# Substitutions in a minibinder against a Sulfuriferula DUF302 protein

The target is a DUF302 domain-containing protein from Sulfuriferula.

Target sequence: MKNLILALFLSYSAASMAADTNEFSHIYQTQGDFETVRDSIVSSVEGRGLKINHINHISEMLARTGKDLGASKEVYLNAEQIEFCSATLSRSMMEADPTNIMVCPYSIAVYNLPAQPNMIYVSYRKPPVVKARSSREIFKQVEQLLNDIITEGIDLSK

Starting binder sequence: DEEYERMAREMLEELRRNIPGYDDLSDEELRQFYRENMQEQIDAMEEMSPEERKIKLAVMREAYKLFLEEIKRRKAAR

In silico complex, binder last:
């Protein structure tokens, strides 16, 4: 039992952040403060030399328009989407197939829910699954970049 | 690397010295100044060699760590 408990602690300490997945996203979660996690994700993007095109303030938009629509359920406590491209990966995918323009910009969302304000979700949108090998290989690199950004950003926030 | 951290500290101290009222900036104002400075550095890398770009990025990554620590410190002091 003592040796098993020690081995479990070591395995637990070595485990990366849990990710959940659905048809279109990978979703990570971490305990923390929304602004700290958001700042850490922004820093992870920009620290790679990637330029942020826009930050969409989704919870603010929903709050503003909810007043006009007769105010209903508060969906998010805070929610922002960080939009950016990688000049290298974006050029590669569009050279492989110009219709891949629809994969840019890449997007990472950071949000928390009213029920658990200190549970912070960080999510990226998955590139599509495609048959063309050259597109599929580049999309894997995009997904790797997004995973690296999020895992580093979450680590920076702690 | 300790050298990149030292270079990052110098960069942030220069930023502090060159902005009137630095210590009185709100967190939002501090973020904005910091991000504008980092975006200028990213733009400048287009004219750099690959080796210079690698060093610049390493320094910027250390500077981001120091900036995040500063924001956390300010929040804790409230």
């Amino acid at each position: 039992m003592k040796n098993l408990i020690l081995a479990l602690f070591l395995s637990y300490s070595a485990a990366s952040m849990a990710a959940d997945t659905n048809e279109f996203s990978h979703i990570y979660q971490t305990q923390g403060d929304f602004e700290t996690v958001r700042d850490s994700i922004v820093s992870s993007v920009e620290g790679r030399g990637l330029k942020i095109n826009h930050i969409n303030h989704i919870s603010e938009m929903l709050a503003r328009t909810g007043k006009d629509l007769g105010a209903s359920k508060e969906v998010y406590l805070n929610a922002e989407q960080i939009e950016f491209c990688s000049a290298t990966l974006s050029r590669s995918m569009m050279e492989a197939d110009p219709t891949n323009i629809m994969v840019c910009p890449y997007s990472i969302a950071v949000y928390n829910l009213p029920a658990q304000p200190n549970m912070i979700y960080v999510s990226y949108r998955k590139p599509p699954v495609v048959k063309a090998r050259s597109s599929r290989e580049i999309f894997k690199q995009v997904e790797q970049l997004l995973n690296d950004i999020i895992t580093e950003g979450i680590d920076l926030s702690k | 690397d300790e050298e990149y951290e030292r270079m990052a500290r110098e960069m942030l101290e220069e930023l502090r010295r060159n902005i009137p009222g630095y210590d009185d900036l709100s967190d939002e104002e501090l973020r904005q100044f910091y991000r504008e400075n980092m975006q200028e550095q990213i733009d400048a890398m287009e004219e750099m060699s690959p080796e210079e770009r690698k060093i610049k990025l390493a320094v910027m990554r250390e500077a981001y760590k120091l900036f995040l620590e500063e924001i956390k410190r300010r929040k804790a002091a409230r």

All structures and binding changes described here are computed, and none has been measured.

## Contacts from binder helices 2 and 3

Step 1. According to the structural model, I42G+K72N greatly decreases binding. In the parent, here the starting design, I42 on helix 2 rests against target E46 and G49, while K72 on helix 3 hydrogen-bonds to the backbone of target L156. Glycine removes the packing side chain and tends to destabilize helices, and asparagine has a shorter reach than lysine. Either could matter, but the variant cannot be placed reliably on the target. The parent is retained.

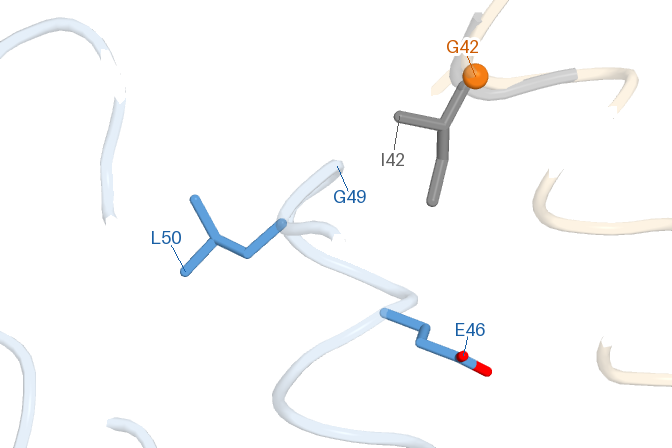
I42G overlaid on the parent's pose near target E46, G49 and L50, with the old side chain in gray, the new residue in orange and target residues in blue. Throughout, dashed lines are the polar contacts of just the one model drawn; only those that persist from model to model count as bonds in the text.

Step 2. Provided R61Y is present, the binder's hold is predicted to loosen. R61 on helix 3 touches target G47 and forms a salt bridge with target E152, although it also lies near the positive target R48. Tyrosine's contacts are uncertain, but losing the bridge plausibly costs more than relief from the like charge returns. The parent keeps R61.

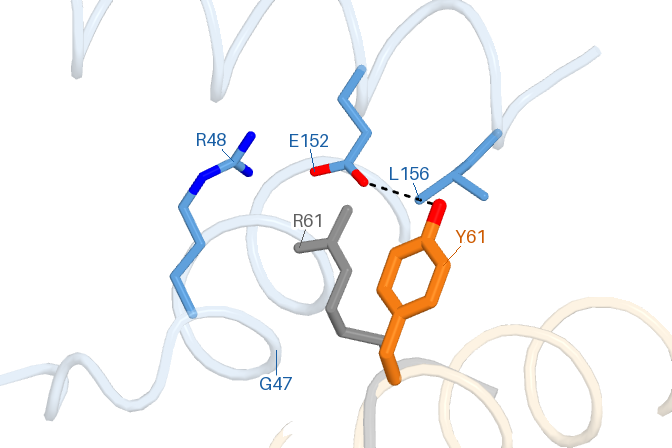
R61Y beside target G47, R48, E152 and L156.

Step 3. With R61F, predicted binding suffers. Phenylalanine, like tyrosine, offers an aromatic surface but no charge to pair with target E152. No dependable complex emerges, yet the similar outcomes suggest that a ring does not replace arginine here. The substitution is dropped.

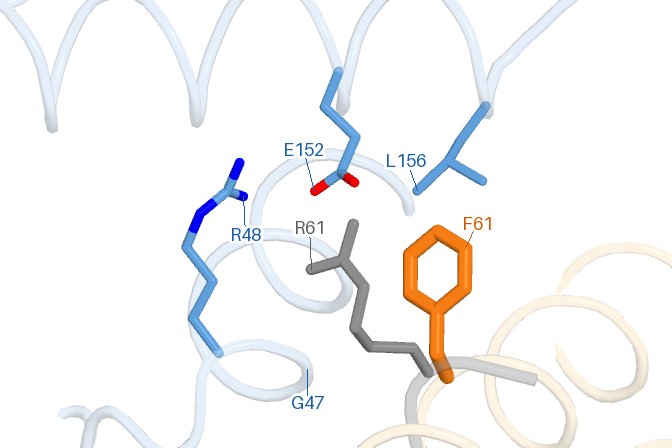
R61F beside target G47, R48, E152 and L156.

Step 4. What happens to computed binding with R31L+Y64L is that it goes down. R31 on helix 2 forms a salt bridge with target D39, close to target R38. Y64 on helix 3 lies against target S43, E46 and G47 and hydrogen-bonds to that glutamate. Leucine can make neither polar interaction, but the variant's placement is unresolved and the two effects cannot be separated. Neither substitution is kept.

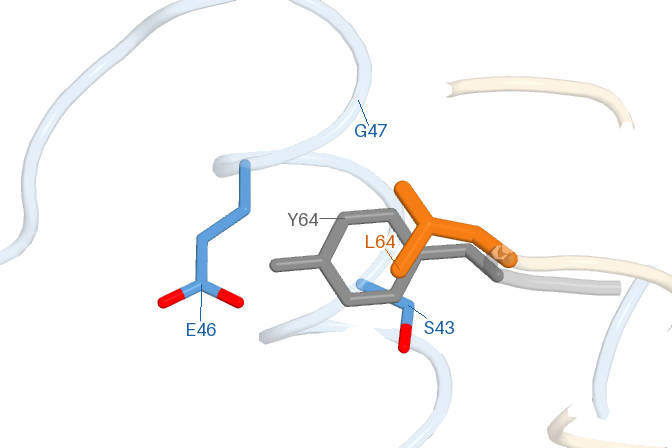
Y64L with target S43, E46 and G47.

Step 5. What is modeled next is R61D+Y64I, and it appears to impair binding severely. Aspartate puts a negative charge where R61 pairs with target E152, and isoleucine replaces the ring and hydroxyl of Y64 with a branched hydrocarbon. Charge repulsion is a reasonable suspect, though this pair does not isolate it and yields no trustworthy pose. The parent stands.

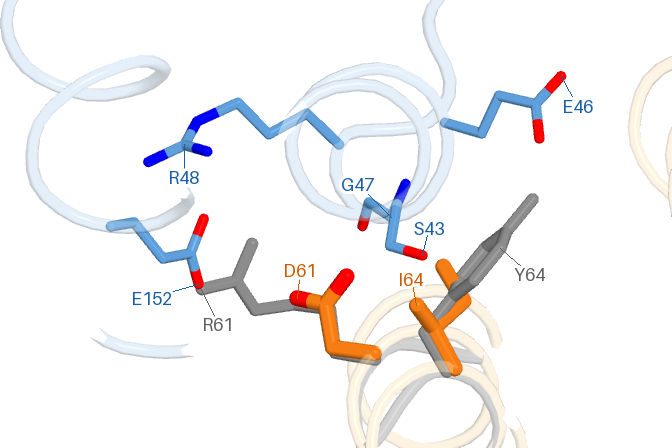
R61D+Y64I overlaid on the parent's pose, with target S43, E46, G47, R48 and E152.

## The periphery, the salt bridges and the helix 3 face

Step 6. Swapped into the parent, K75N does not appreciably alter predicted binding. K75, near the end of helix 3, forms salt bridges with target D33 and E35, whereas asparagine makes no persistent contact. These bridges seem to contribute little, as is common for ion pairs exposed to water. The substitution is not carried forward.

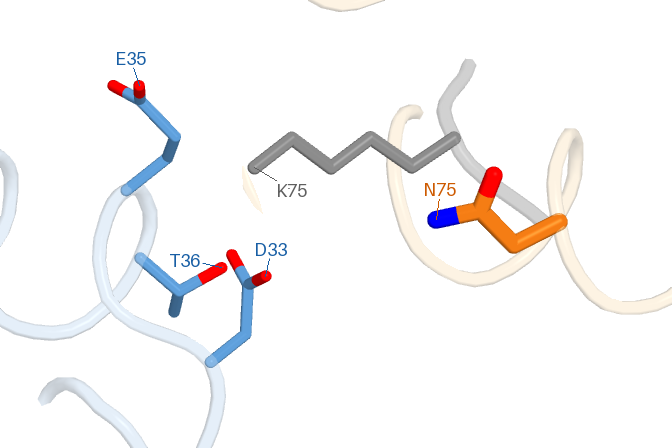
K75N near target D33, E35 and T36.

Step 7. According to the structural model, M48L+L57I leaves binding essentially unaffected. Binder position 48 lies in a loop and has no lasting target contact with either side chain. On helix 3, L57 rests on target R48; isoleucine keeps that contact and adds target G49, while binder I42 gains packing against target K51. The extra contacts bring no evident benefit, and the parent is unchanged.

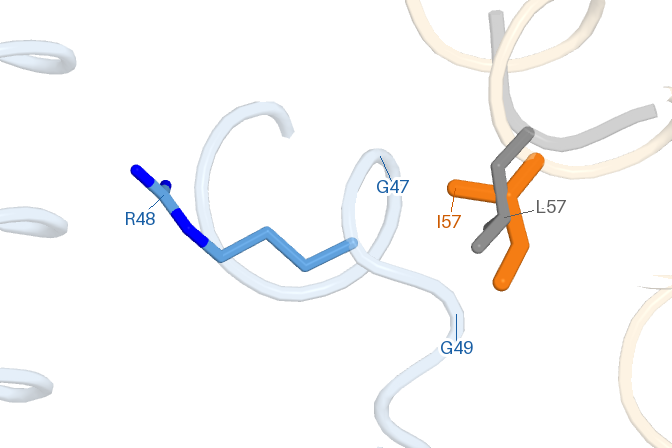
L57I beside target G47, R48 and G49.

Step 8. Provided R31I is present, the binder's hold is expected to loosen sharply. Isoleucine cannot reproduce the salt bridge from R31 to target D39, and its branched side chain is less suited to a helix. Its own contacts cannot be assigned, but the result suggests that arginine is valuable despite the nearby target R38. R31 stays.

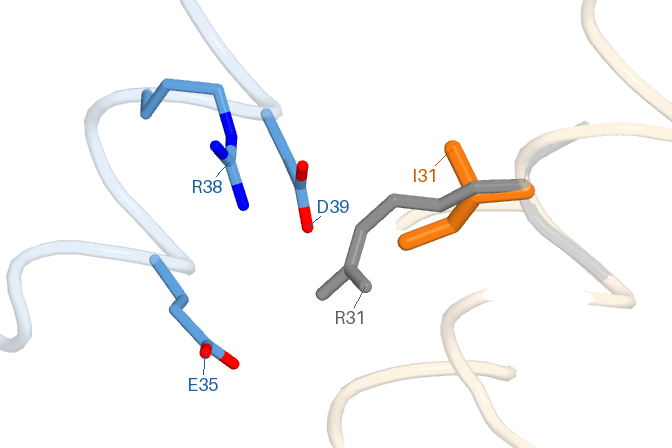
R31I overlaid on the parent's pose, with target E35, R38 and D39.

Step 9. In the case of R61E, modeled binding suffers heavily. Glutamate might in principle attract target R48, but it also turns the pairing with target E152 into a meeting of like charges. Although the bound arrangement is uncertain, a larger loss than with tyrosine or phenylalanine suggests that target E152 sets the charge preference here. The substitution is discarded.

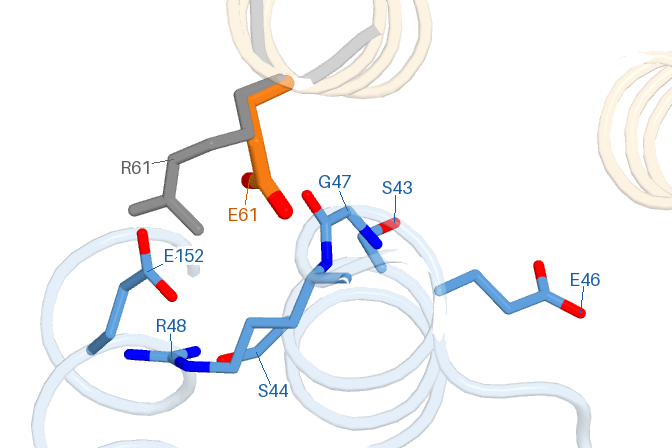
R61E overlaid on the parent's pose, with target S43, S44, E46, G47, R48 and E152.

Step 10. With M7R+R53F, predicted binding goes down. Neither M7 on helix 1 nor R53 on helix 3 consistently touches the target in the parent, and the variant has no well-defined placement. The contacts do not explain this result, though an effect on the binder's own fold is possible. The parent is retained.

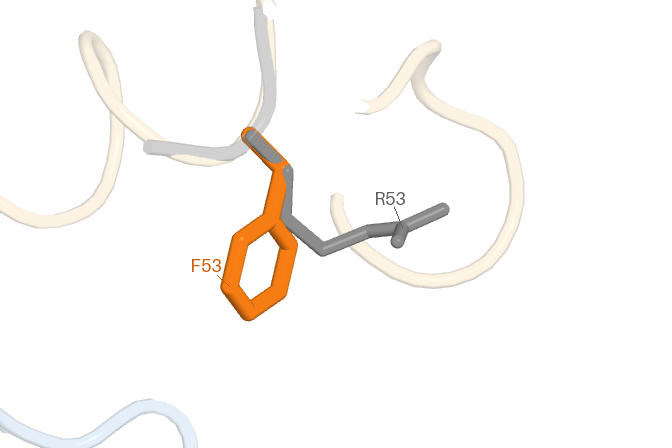
R53F, with no target residue close enough to be drawn.

Step 11. The change modeled here is L68H+K72S, and it appears to impair binding. L68 on helix 3 sits against target D39, S40, S43 and L156, and K72 reaches the backbone of that same target leucine. Histidine is more polar than leucine and differently shaped, while serine is probably too short for the backbone hydrogen bond. Without a reliable complex or separate variants, neither takes the blame alone. Both are dropped.

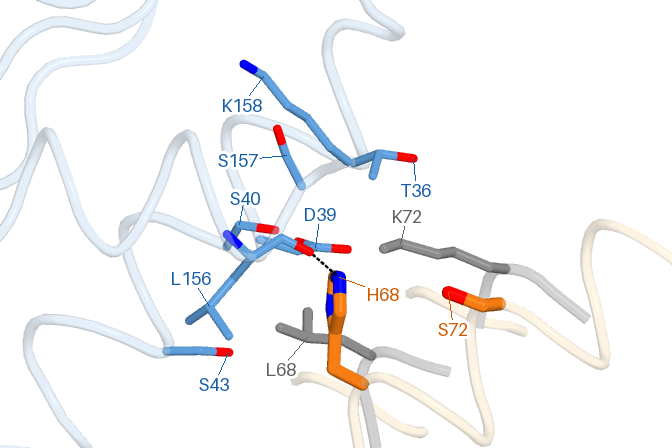
L68H+K72S among target T36, D39, S40, S43, L156, S157 and K158.

Step 12. Swapped into the parent, R31D strongly impairs computed binding. Aspartate removes the positive partner of target D39 and brings a negative charge toward it. The new contacts are unresolved, but any attraction to target R38 apparently fails to compensate. Together with the leucine and isoleucine variants, this points to a need for the salt bridge, and R31 is kept.

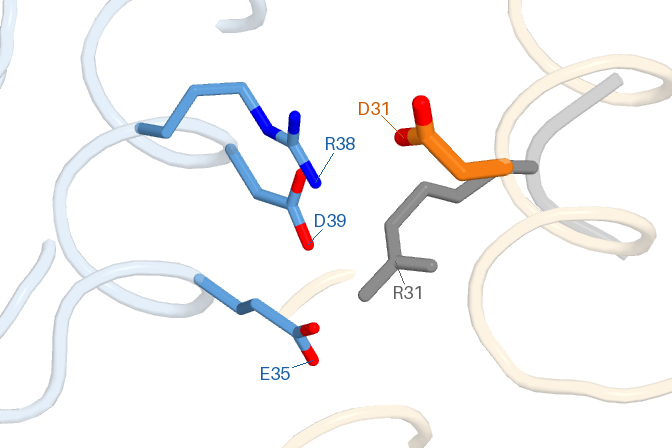
R31D overlaid on the parent's pose, with target E35, R38 and D39.

## The surface from target S43 to G49

Step 13. According to the structural model, M45L+M60L increases binding. Position 45 on helix 2 only grazes target G49, whether it holds methionine or leucine. M60 on helix 3 has a marginal contact with target E46, and L60 has none that persists. Direct contacts therefore do not account for the gain. Leucine is less flexible than methionine and may help settle the helices, but neither substitution is tested alone. This variant becomes the parent.

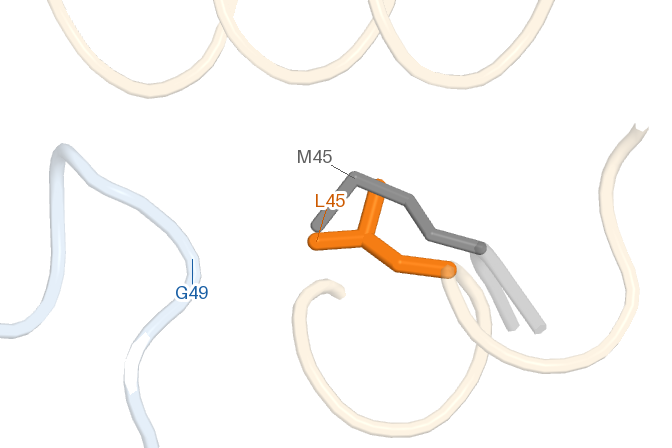
M45L near target G49.

Step 14. Provided Y64S is present, the binder's hold is predicted to tighten markedly. Tyrosine spreads over target S43, E46 and G47 and hydrogen-bonds to the glutamate. Serine concentrates on target S43, packing against it and forming hydrogen bonds that involve the backbone of each residue.

Elsewhere, binder M38 gains packing on target E46, and binder K75 regains a salt bridge with target E35. Binder R61 loses its contact with target G47, and binder K72 loses a hydrogen bond to the backbone of target K158. A small polar residue may let the helices seat more favorably. Leucine and isoleucine at this position say little about that idea, because each comes with the loss of an arginine. Y64S joins M45L+M60L in the new parent.

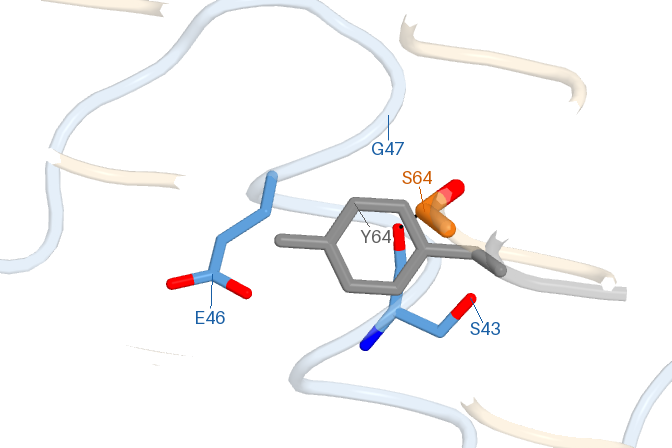
Y64S with target S43, E46 and G47.

## Helix 2 and the target's C-terminal end

Step 15. With R35K+K72R, predicted binding suffers greatly, although both substitutions preserve charge. R35 on helix 2 forms a salt bridge with target E46, which lysine scarcely reaches. At binder position 72, arginine keeps the hydrogen bond to the backbone of target L156 but trades packing on target T36 for S157. Target S43 gains a hydrogen bond from binder S64 and loses packing from binder L68. The missing bridge is a plausible cause, though it is not isolated. The parent stands.

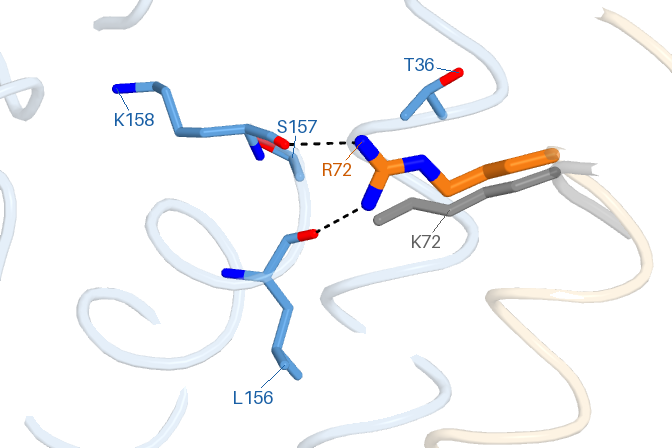
K72R beside target T36, L156, S157 and K158.

Step 16. What happens to modeled binding with I42R is that it falls steeply. In the parent, I42 lies across target E46, G49, L50 and K51. Arginine keeps the contacts with the target loop but loses target E46, and the salt bridge between binder D43 and target K51 disappears. A long, positive side chain beside that lysine probably disturbs both packing and charge pairing. I42 is retained.

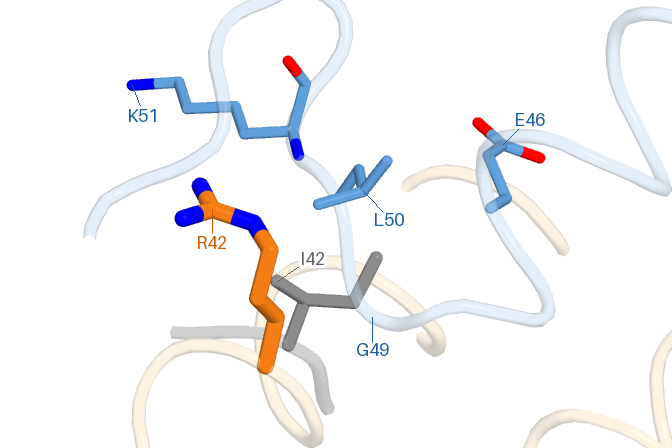
I42R with target E46, G49, L50 and K51.

Step 17. What is modeled in this case is R35I+L57T, and it appears to impair binding substantially. Isoleucine gives up the salt bridge to target E46 and only brushes target V42 and E46. Binder position 57 skims target G47, R48 and G49 both before and after. New contacts from binder Q39, R61 and S64, to target I52, G47 and S43 respectively, do not make up the difference. The lost bridge is the likelier explanation, although L57T may contribute. Neither is kept.

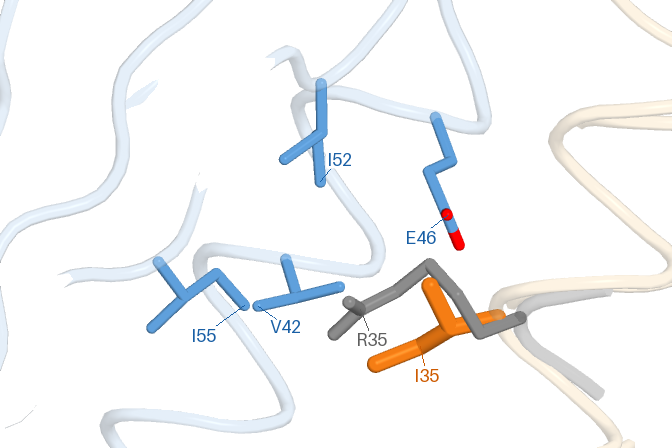
R35I near target V42, E46, I52 and I55.

Step 18. Swapped into the parent, R35Q+K72R severely impairs predicted binding. Neutral glutamine cannot form the salt bridge and makes only glancing contact with target E46 and I55. Binder R72 keeps the backbone hydrogen bond to target L156 without lysine's packing on target T36, and binder S64 gains a hydrogen bond to target S43. Every replacement of R35 thus loses the bridge and fares much worse, though always alongside another substitution. The parent is retained.

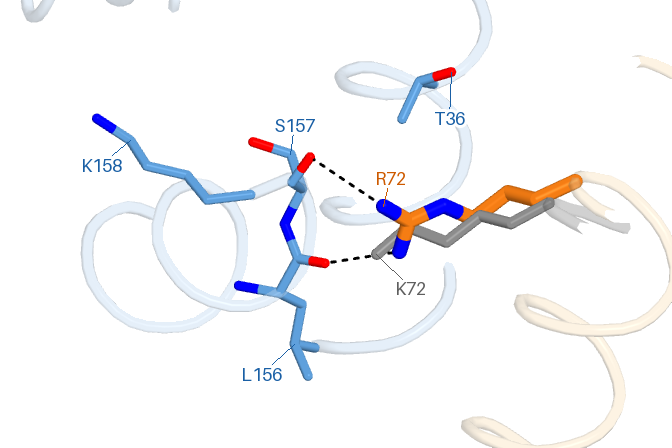
K72R with target T36, L156, S157 and K158.

## The interface as a whole

The best design is the variant from step 14, which carries M45L+M60L+Y64S. It is predicted to bind far better than the starting design, and its interface is modeled with confidence.

Final binder sequence: DEEYERMAREMLEELRRNIPGYDDLSDEELRQFYRENMQEQIDALEEMSPEERKIKLAVLREASKLFLEEIKRRKAAR

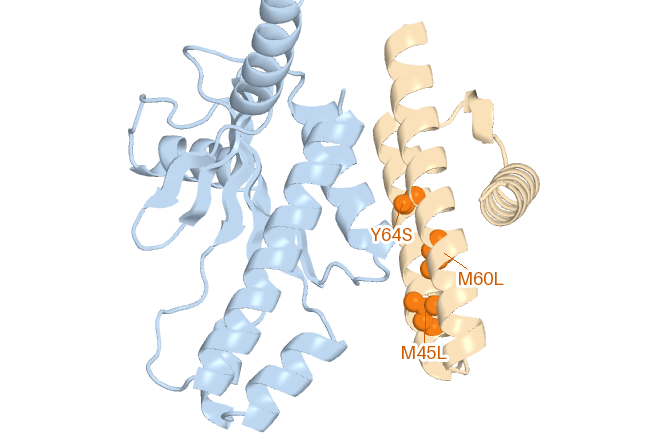
The final complex, with the target in pale blue, the binder in pale orange and the side chains changed by M45L+M60L+Y64S as orange spheres.

The predictions favor a binder whose helices 2 and 3 present arginines to the target's acidic residues: R31 to target E35 and D39, R35 to target E46, and R61 to target E152. Single substitutions support this at positions 31 and 61. At position 35 the evidence comes from paired changes, in which even lysine fails to keep the bridge.

Between these charges, the predictions favor a compact hydrophobic residue at binder position 42, against the target loop from G49 to K51, with binder D43 free to pair with target K51. At binder position 64, a small polar serine facing target S43 gives the clearest gain. Leucines at binder positions 45 and 60 help as a pair, for reasons the contacts do not reveal. Binder L68 and K72 appear worth keeping beside target L156, although neither is tested alone, while K75N and M48L+L57I are tolerated in the starting design.

The changes to avoid, as modeled, are neutral replacements of these arginines, acidic residues at binder positions 31 and 61 despite the basic target residues nearby, and arginine, or probably glycine, at binder position 42. Additional contacts elsewhere should not be expected to repay the loss of an arginine salt bridge.